Researcher: The target is the N-terminal MTTase domain of RimO, the ribosomal protein uS12 methylthiotransferase, from Syntrophobacter fumaroxidans. The site spans helices, a strand and nearby loops.

Target sequence: KSAALVSLGCAKNLVDSESMVSQLIELGYEMTPEVSQAALILVNTCGFLESAVRESIDTVLQLAGYKASGSCEKLVVAGCMVQRYGKKLLGLLPEVDLFLGTSHCHALKSFIRDHEA

Starting antibody Fv: VH: EVQLVESGGGLVQPGRSLRLSCTASGFTFRSYQMDWVRQAPGKGLEWVAEIENKKLDYHTEYAESVKGRFTISRDDSKSIVYLQMNSLRTEDTALYYCTRPPYPPSPNIPPGDGGVWGKGTTVTVSS VL: DIQMTQSPSSVSASVGDRVTITCRASQSIGDDLNWYQQKPGKAPKLLIYKASSLQSGVPSRFSGSGSGTDFTLTISSLQPEDFASYFCQQDDKYGSTFGGGTKVEME

Structure prediction before any mutation:
């Protein structure tokens, strides 16, 4: 199965992205730049500025289209936006399967295992 | 019918522990955030803790007055939310409500039910 | 932690009076504010959500207004069944906070 990383933001997100990518590889995913063909799309967001938050939401909504018209089975949104906004994102982004704040990046592997069971 | 039924309250001495349970029925429990709210006799409402659904990795938050002493947890397979209360103090004496807070209005969720509250279970901490 | 300052703590009023209750948040919460009514021995009942939206089944004499940090609940013409305690609740982001409550009692 393939996974794609969409990185939105600054260099501070890199460590969290590397940790989450490592978890996906451990689960047997192959990373691909082809978002339209990925079974899992991981979006790592920035939330330092209000304009970055708006762009992150718009990007996630666009990517959610691949759940209907593409190969996407799981859409995961992580990073500073999630850390800042929490439960408010549930209604705005209903297609997202998992939201991971910066304190929860380690949980990706266990979440995926629970959904496969 | 949507119901929340709390249990586990009682009289305990300061410094002891108590676990509250709340059994939910009539709705898809696993999809909802759950809270504990308490009310001391003759006093106002005090939010105690929340636990998010699986989409937020069961994220928890606590009021400062209970942080480090209380732990909220949930068992989605049994539709139960728990509150483990350690190191109890006399100021923890209250009626403890289990609640499903009102869902924020969104394009996909109508503002309908106004939240759900149980009848509460009384905790008295006294020597 | 977001502090909610609710005032007044009590109001003596008569049937037909206009009653105004205010809440102030220690930081902006947008419109993520709910108003509850609580009668003795009962669980709270939601009146207003998202600062100004009237919950189904709640009489139109109740209204809410405000955004950011300052919020108001108004009862335009008090009825006998409105003698109760009222609480605001912020439900922004993570966690929640209730105001201290306002008891509306018969003069």
């Amino acid at each position: 199965k393939s996974a794609a990383l969409v990185s939105l933001g600054c260099a501070k997100n890199l460590v969290d992205s590397e940790s989450m990518v490592s978890q996906l590889i451990e689960l047997g995913y192959e990373m691909t730049p082809e978002v339209s063909q990925a079974a899992l799309i991981l979006v790592n967001t920035c939330g330092f500025l209000e304009s970055a938050v708006r762009e992150s939401i718009d990007t996630v909504l666009q990517l959610a289209g691949y759940k209907a018209s593409g190969s996407c089975e799981k859409l995961v949104v992580a990073g500073c936006m999630v850390q800042r906004y929490g439960k408010k994102l549930l209604g705005l982004l209903p297609e997202v399967d998992l939201f991971l704040g910066t304190s929860h990046c380690h949980a990706l592997k266990s979440f995926i295992r629970d959904h496969e069971a | 019918e949507v119901q929340l039924v709390e249990s586990g309250g009682g009289l305990v001495q300061p410094g002891r522990s108590l676990r509250l349970s709340c059994t939910a029925s009539g709705f898809t429990f696993r999809s909802y955030q759950m809270d504990w709210v308490r009310q001391a006799p003759g006093k106002g409402l005090e939010w105690v803790a929340e636990i998010e659904n699986k989409k937020l990795d069961y994220h928890t938050e606590y009021a400062e007055s209970v942080k480090g002493r209380f732990t909220i947890s949930r068992d989605d397979s049994k539709s139960i939310v728990y509150l483990q209360m350690n190191s109890l103090r006399t100021e923890d004496t209250a009626l403890y409500y289990c609640t499903r807070p009102p869902y924020p209005p969104s394009p996909n969720i109508p503002p309908g039910d106004g939240g759900v509250w149980g009848k509460g279970t009384t905790v008295t901490v006294s020597s | 932690d977001i502090q909610m300052t609710q005032s007044p703590s009590s109001v003596s009023a008569s049937v037909g009076d206009r009653v105004t209750i205010t809440c102030r948040a220690s930081q902006s919460i947008g419109d993520d504010l709910n108003w509850y009514q609580q009668k003795p021995g009962k669980a709270p009942k939601l009146l207003i959500y998202k600062a100004s939206s009237l919950q189904s089944g709640v009489p139109s004499r109740f209204s809410g207004s405000g955004s950011g940090t300052d919020f108001t609940l108004t009862i335009s013409s008090l009825q006998p069944e409105d003698f109760a305690s009222y609480f605001c609740q912020q439900d922004d982001k993570y966690g929640s906070t209730f105001g201290g409550g306002t008891k509306v009692e018969m003069e």

Modeller: Structures and outcomes here are computed predictions, not measurements. Numbering is sequential along each chain, and each round mutates the template, the best design so far.

Researcher: What does K to G at light-chain position 93 do?

Modeller: It comes out behind in the prediction. This CDR-L3 lysine grazes target R84, Y85, K87 and K88, and the glycine variant has no reliable placement. Glycine may loosen the loop.

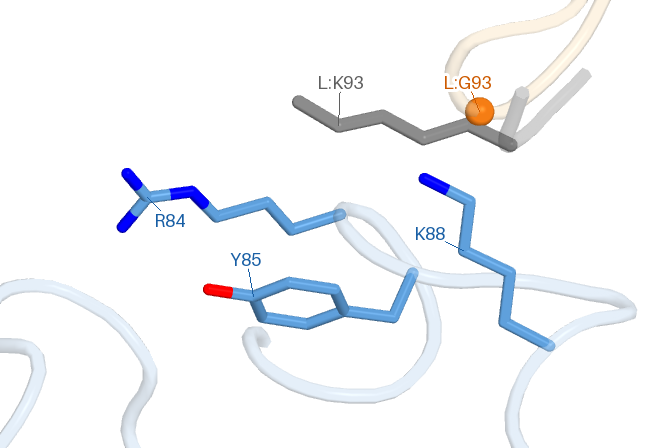
Light-chain K to G at position 93 near target R84, Y85 and K88, with the old side chain gray, the new orange and the target blue. These views use one predicted model apiece and draw its polar contacts as dashes; the text follows the consensus of the predictions, so the two can differ.

Researcher: And Y to T at light-chain position 94?

Modeller: That falls far behind. Tyrosine hydrogen-bonds to the target's V82 backbone and rests against G86. Threonine is probably too short to do so, though its pose is uncertain.

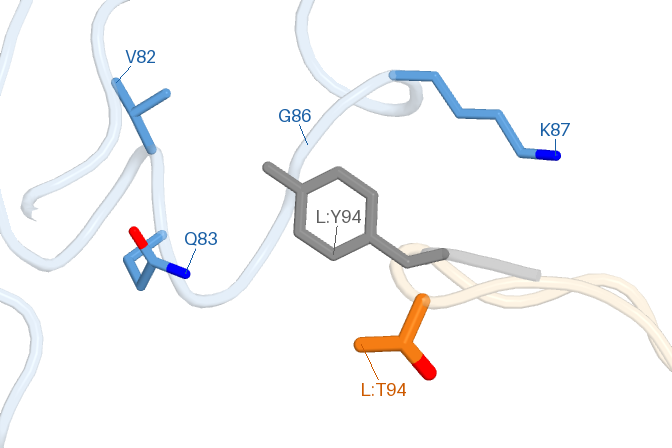
Light-chain Y to T at position 94, overlaid on the template's pose, with target V82, Q83, G86 and K87.

Researcher: What about P to V at heavy-chain position 105?

Modeller: Valine comes out ahead in the prediction and enters the template. Neither residue touches the target consistently here, so contacts don't explain the gain. Replacing proline may let CDR-H3 settle differently.

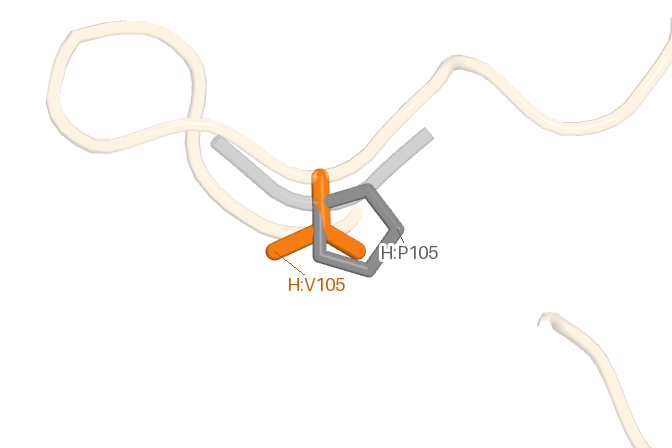
Heavy-chain P to V at position 105, with no target residue near enough to draw.

Researcher: Suppose heavy-chain I to L at 109 joins light-chain K to G at 93 and Y to F at 94?

Modeller: The prediction puts that behind. Phenylalanine still lies against target Q83 and G86 but, lacking the hydroxyl, loses hydrogen bonds to the V82 and Q83 backbone. Light-chain D91 also loses its salt bridge to target K87. No single mutation can be blamed.

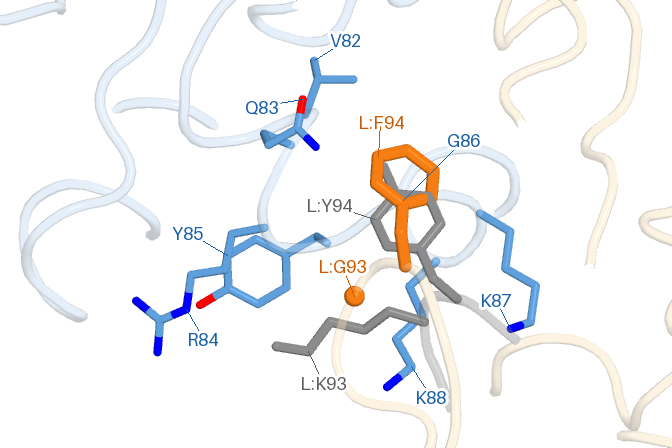
Light-chain Y to F at 94 and K to G at 93, with target V82 through K88.

Researcher: And heavy-chain I to G at 109 and G to D at 112, with light-chain K to G at 93?

Modeller: Together they come out far behind. Neither new heavy-chain residue holds a target contact. Light-chain G93 gains a backbone hydrogen bond with target R84, but light-chain Y94 loses its bond to target V82. The added glycines may unsettle both loops.

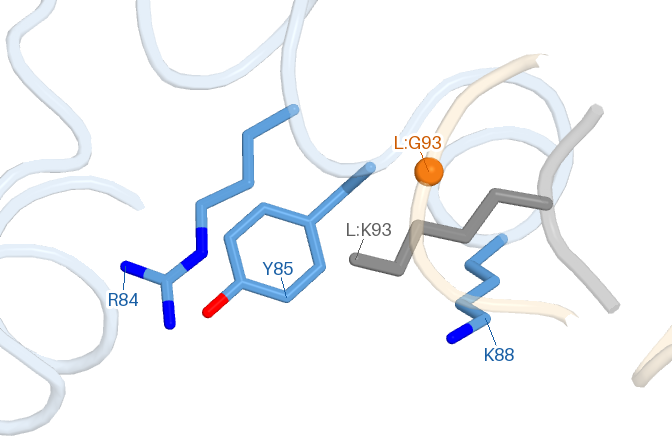
Light-chain K to G at position 93, with target R84, Y85 and K88.

Researcher: How does K to Y at light-chain position 93 fare?

Modeller: It lands far behind in the prediction. It removes a positive charge near target R84, yet the antibody cannot be placed reliably. The contacts leave this unexplained.

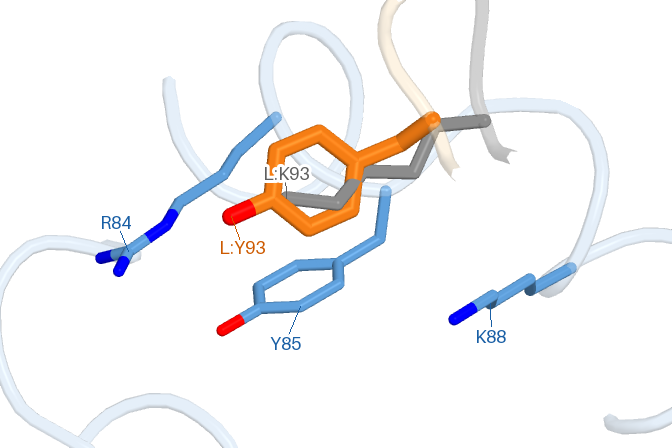
Light-chain K to Y at position 93, with target R84, Y85 and K88.

Researcher: What of heavy-chain E to Q at 52 and N to Q at 53, plus light-chain K to R at 93?

Modeller: This round comes out ahead, and all three join the template. In CDR-H2, heavy-chain Q52 eases away from target K87, while heavy-chain Q53 settles against target L90. The arginine lies along target Y85 and K88, despite the like charge of R84 nearby. Longer side chains may fill the interface better, but the credit cannot be divided.

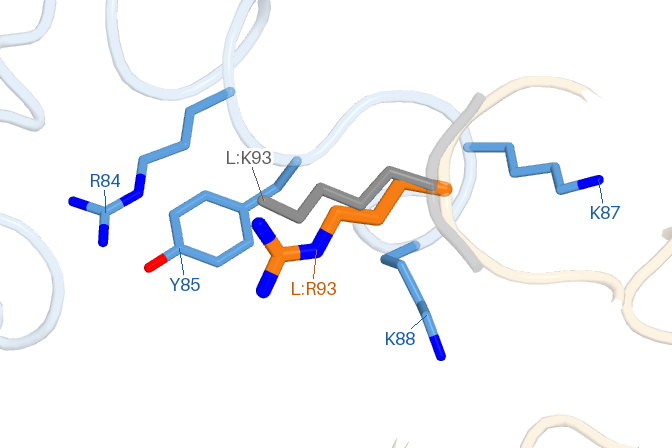
Light-chain K to R at position 93, with target R84, Y85, K87 and K88.

Researcher: And L to F at heavy-chain position 56?

Modeller: The prediction leaves it far behind. Leucine nestles against target K87, L90 and F99, whereas phenylalanine yields no dependable pose. A rigid ring may not fit that largely nonpolar space.

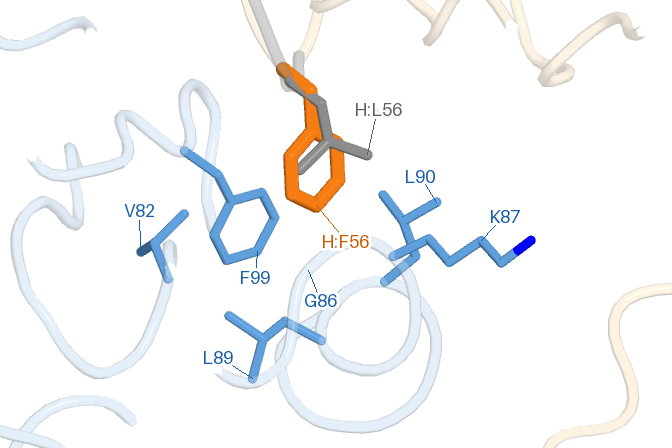
Heavy-chain L to F at position 56, with target residues including K87, L90 and F99.

Researcher: What about heavy-chain Q to L at 53, with light-chain D to K at 32 and R to P at 93?

Modeller: That set comes out far behind, with no trustworthy placement. Light-chain D32, in CDR-L1, forms a salt bridge with target K88, which lysine would be expected to repel. Proline may also distort CDR-L3, and the effects cannot be separated.

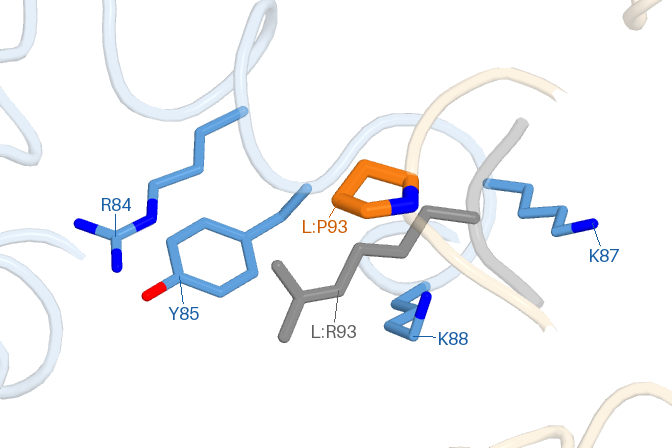
Light-chain R to P at position 93, with target R84, Y85, K87 and K88.

Researcher: What happens with D to Q at light-chain position 92?

Modeller: It comes out about level, so the template stays. A salt bridge to target K88 gives way to glancing contact. Light-chain D32 may be enough to balance that lysine.

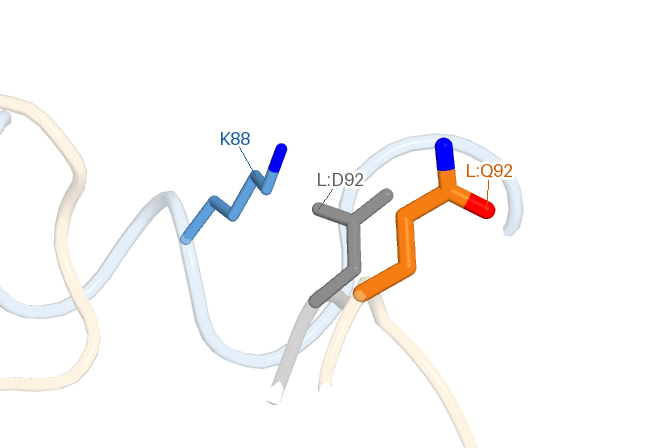
Light-chain D to Q at position 92, with target K88.

Researcher: And D to A at heavy-chain position 57?

Modeller: Alanine moves ahead in the prediction and is carried forward. It gives up a hydrogen bond to target H104 and contact with L100, but sits against H104 and F111. Heavy-chain Y58 now reaches target F111 too. This aromatic patch may prefer a small, uncharged neighbour.

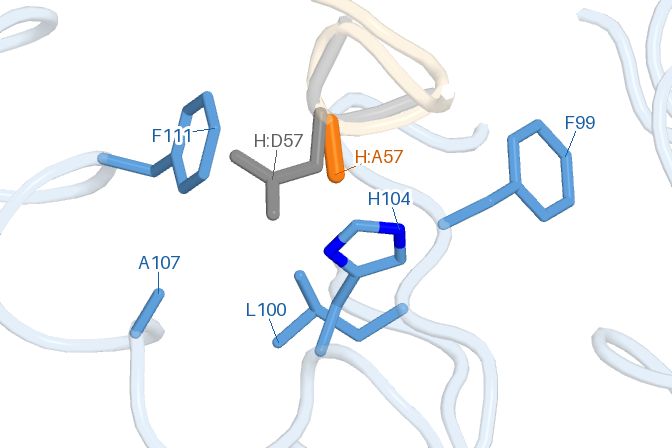
Heavy-chain D to A at position 57, with target residues including L100, H104 and F111.

Researcher: How about heavy-chain K to G at 54, with light-chain R to V at 93 and Y to F at 94?

Modeller: The result is roughly even, and none is kept. Glycine loses contact with target F111, D114 and H115, and the light-chain pair loses hydrogen bonds to the target backbone. Valine rests on target R84, Y85 and K88, and heavy-chain Q52 and L56 gain packing, which may compensate.

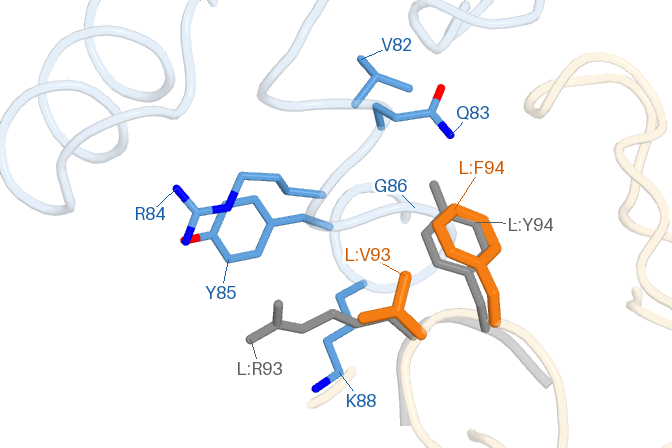
Light-chain R to V at 93 and Y to F at 94, with target V82 through G86 and K88.

Researcher: What does L to Y at heavy-chain position 56 give?

Modeller: It comes out far behind in the prediction. Leucine's fit against target K87, L90 and F99 is replaced by an uncertain pose. As with phenylalanine, aromatic bulk is the likely problem.

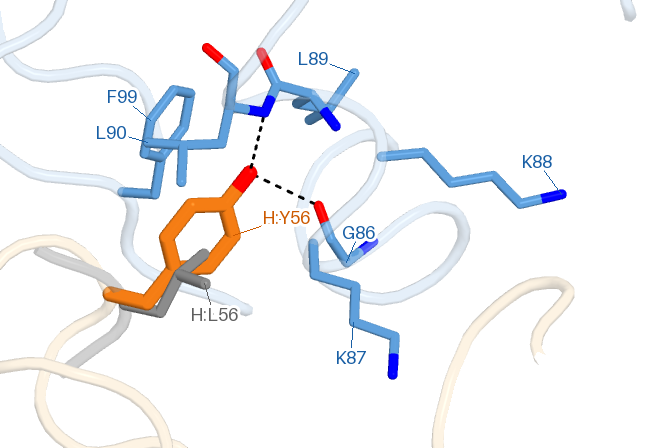
Heavy-chain L to Y at position 56, with target G86 through L90 and F99.

Researcher: And K to Y at heavy-chain position 54?

Modeller: That about ties, leaving the template unchanged. Tyrosine keeps contact with target F111 and H115 but not D114, while heavy-chain A57 and Y58 slip off target F111. The ring may offset those losses.

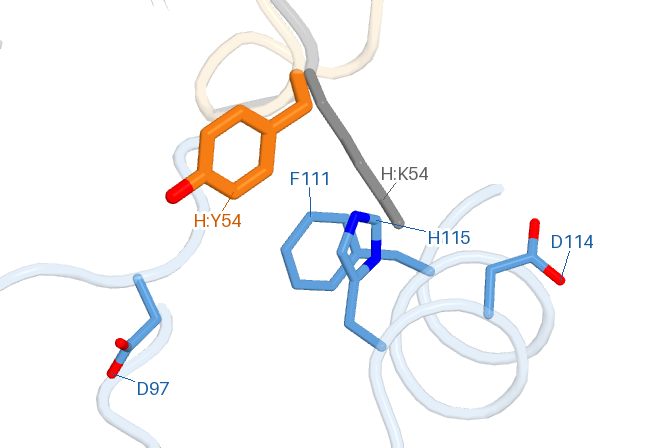
Heavy-chain K to Y at position 54, with target D97, F111, D114 and H115.

Researcher: What about R to Y at light-chain position 93?

Modeller: The prediction is about level, and arginine stays. Tyrosine still covers target Y85 and K88, shedding both a backbone hydrogen bond and a like-charge encounter with R84, which may cancel out. Tyrosine falls far behind on an earlier template, so its effect seems to depend on the surrounding sequence.

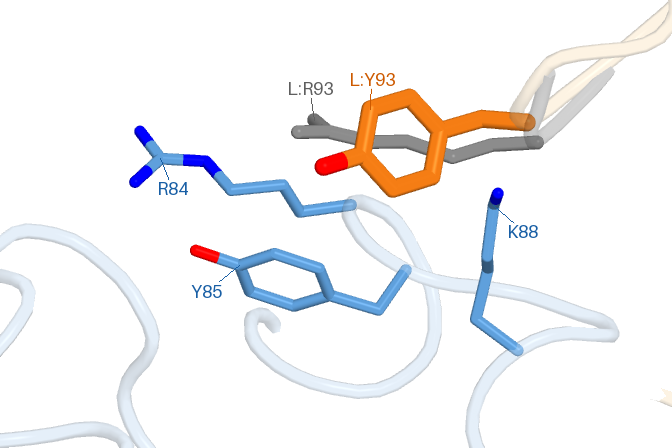
Light-chain R to Y at position 93, with target R84, Y85 and K88.

Researcher: And D to Y at light-chain position 91?

Modeller: It makes little difference and is not adopted. Target K87 loses the salt bridge and its hydrogen bond with heavy-chain Q33, and tyrosine only brushes it. The contacts don't show why this is tolerated.

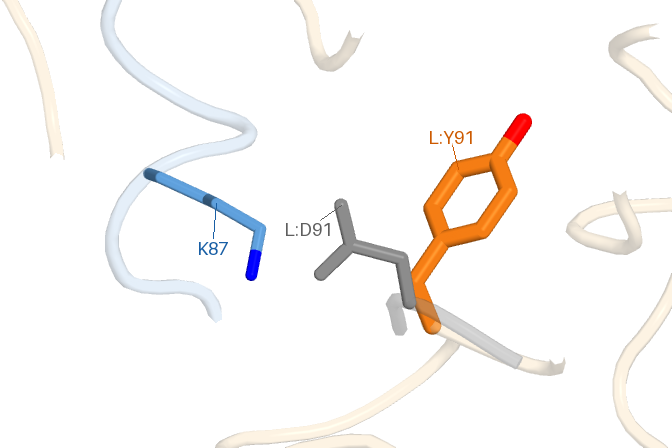
Light-chain D to Y at position 91, with target K87.

Researcher: What of heavy-chain K to Y at 54, K to L at 55 and A to S at 57?

Modeller: They come out behind in the prediction. Tyrosine retains only target H115. Leucine keeps the contact with target L90 and the backbone bond to F99, but puts a nonpolar group against acidic D97. Serine adds a hydrogen bond to the target's F99 backbone. Since the tyrosine alone is about neutral, the cost probably lies in the other mutations or the combination.

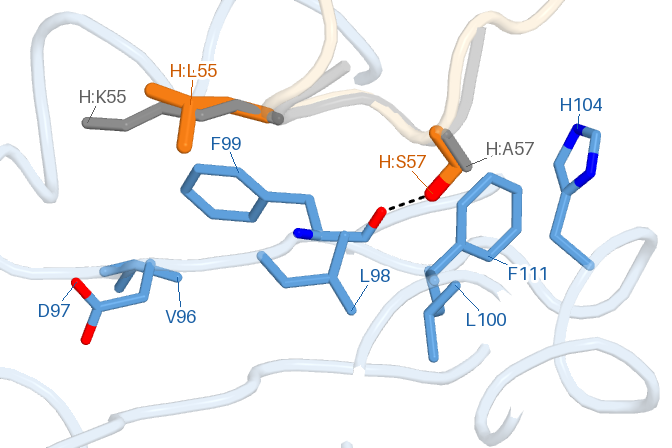
Heavy-chain K to L at 55 and A to S at 57, with target V96 through L100, H104 and F111.

Researcher: Which design is best overall?

Modeller: The one carrying heavy-chain Q52, Q53, A57 and V105 with light-chain R93. It comes out far ahead of the start in the prediction, with a confidently modelled interface in which heavy-chain V105 now meets target K87.

Its sequences: VH: EVQLVESGGGLVQPGRSLRLSCTASGFTFRSYQMDWVRQAPGKGLEWVAEIQQKKLAYHTEYAESVKGRFTISRDDSKSIVYLQMNSLRTEDTALYYCTRPPYPVSPNIPPGDGGVWGKGTTVTVSS VL: DIQMTQSPSSVSASVGDRVTITCRASQSIGDDLNWYQQKPGKAPKLLIYKASSLQSGVPSRFSGSGSGTDFTLTISSLQPEDFASYFCQQDDRYGSTFGGGTKVEME

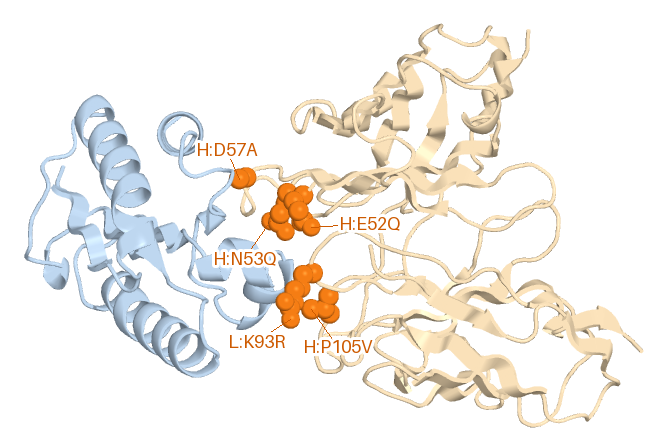
The whole complex, with the target pale blue, the binder pale orange and side chains that differ from the start as orange spheres.

Researcher: So what does this target want from a binder?

Modeller: The predictions favor a CDR-H2 fitted closely to target L90, F99, H104 and F111. On the heavy chain, that means leucine at 56, a small nonpolar residue at 57, and the backbone of 55 paired with target F99. They also prefer valine to proline at heavy-chain 105.

On the light chain, they favor an aromatic ring at 94 against target Q83, and a side chain at 93 that covers target Y85 and K88. Acidic residues face target K87 and K88, although light-chain D91 or D92 can each be replaced at little predicted cost, as can heavy-chain K54.

They disfavor aromatic rings at heavy-chain 56, threonine at light-chain 94 and glycine at light-chain 93. Lysine at light-chain 32 and proline at light-chain 93 also look risky, though that evidence comes only from a combined round.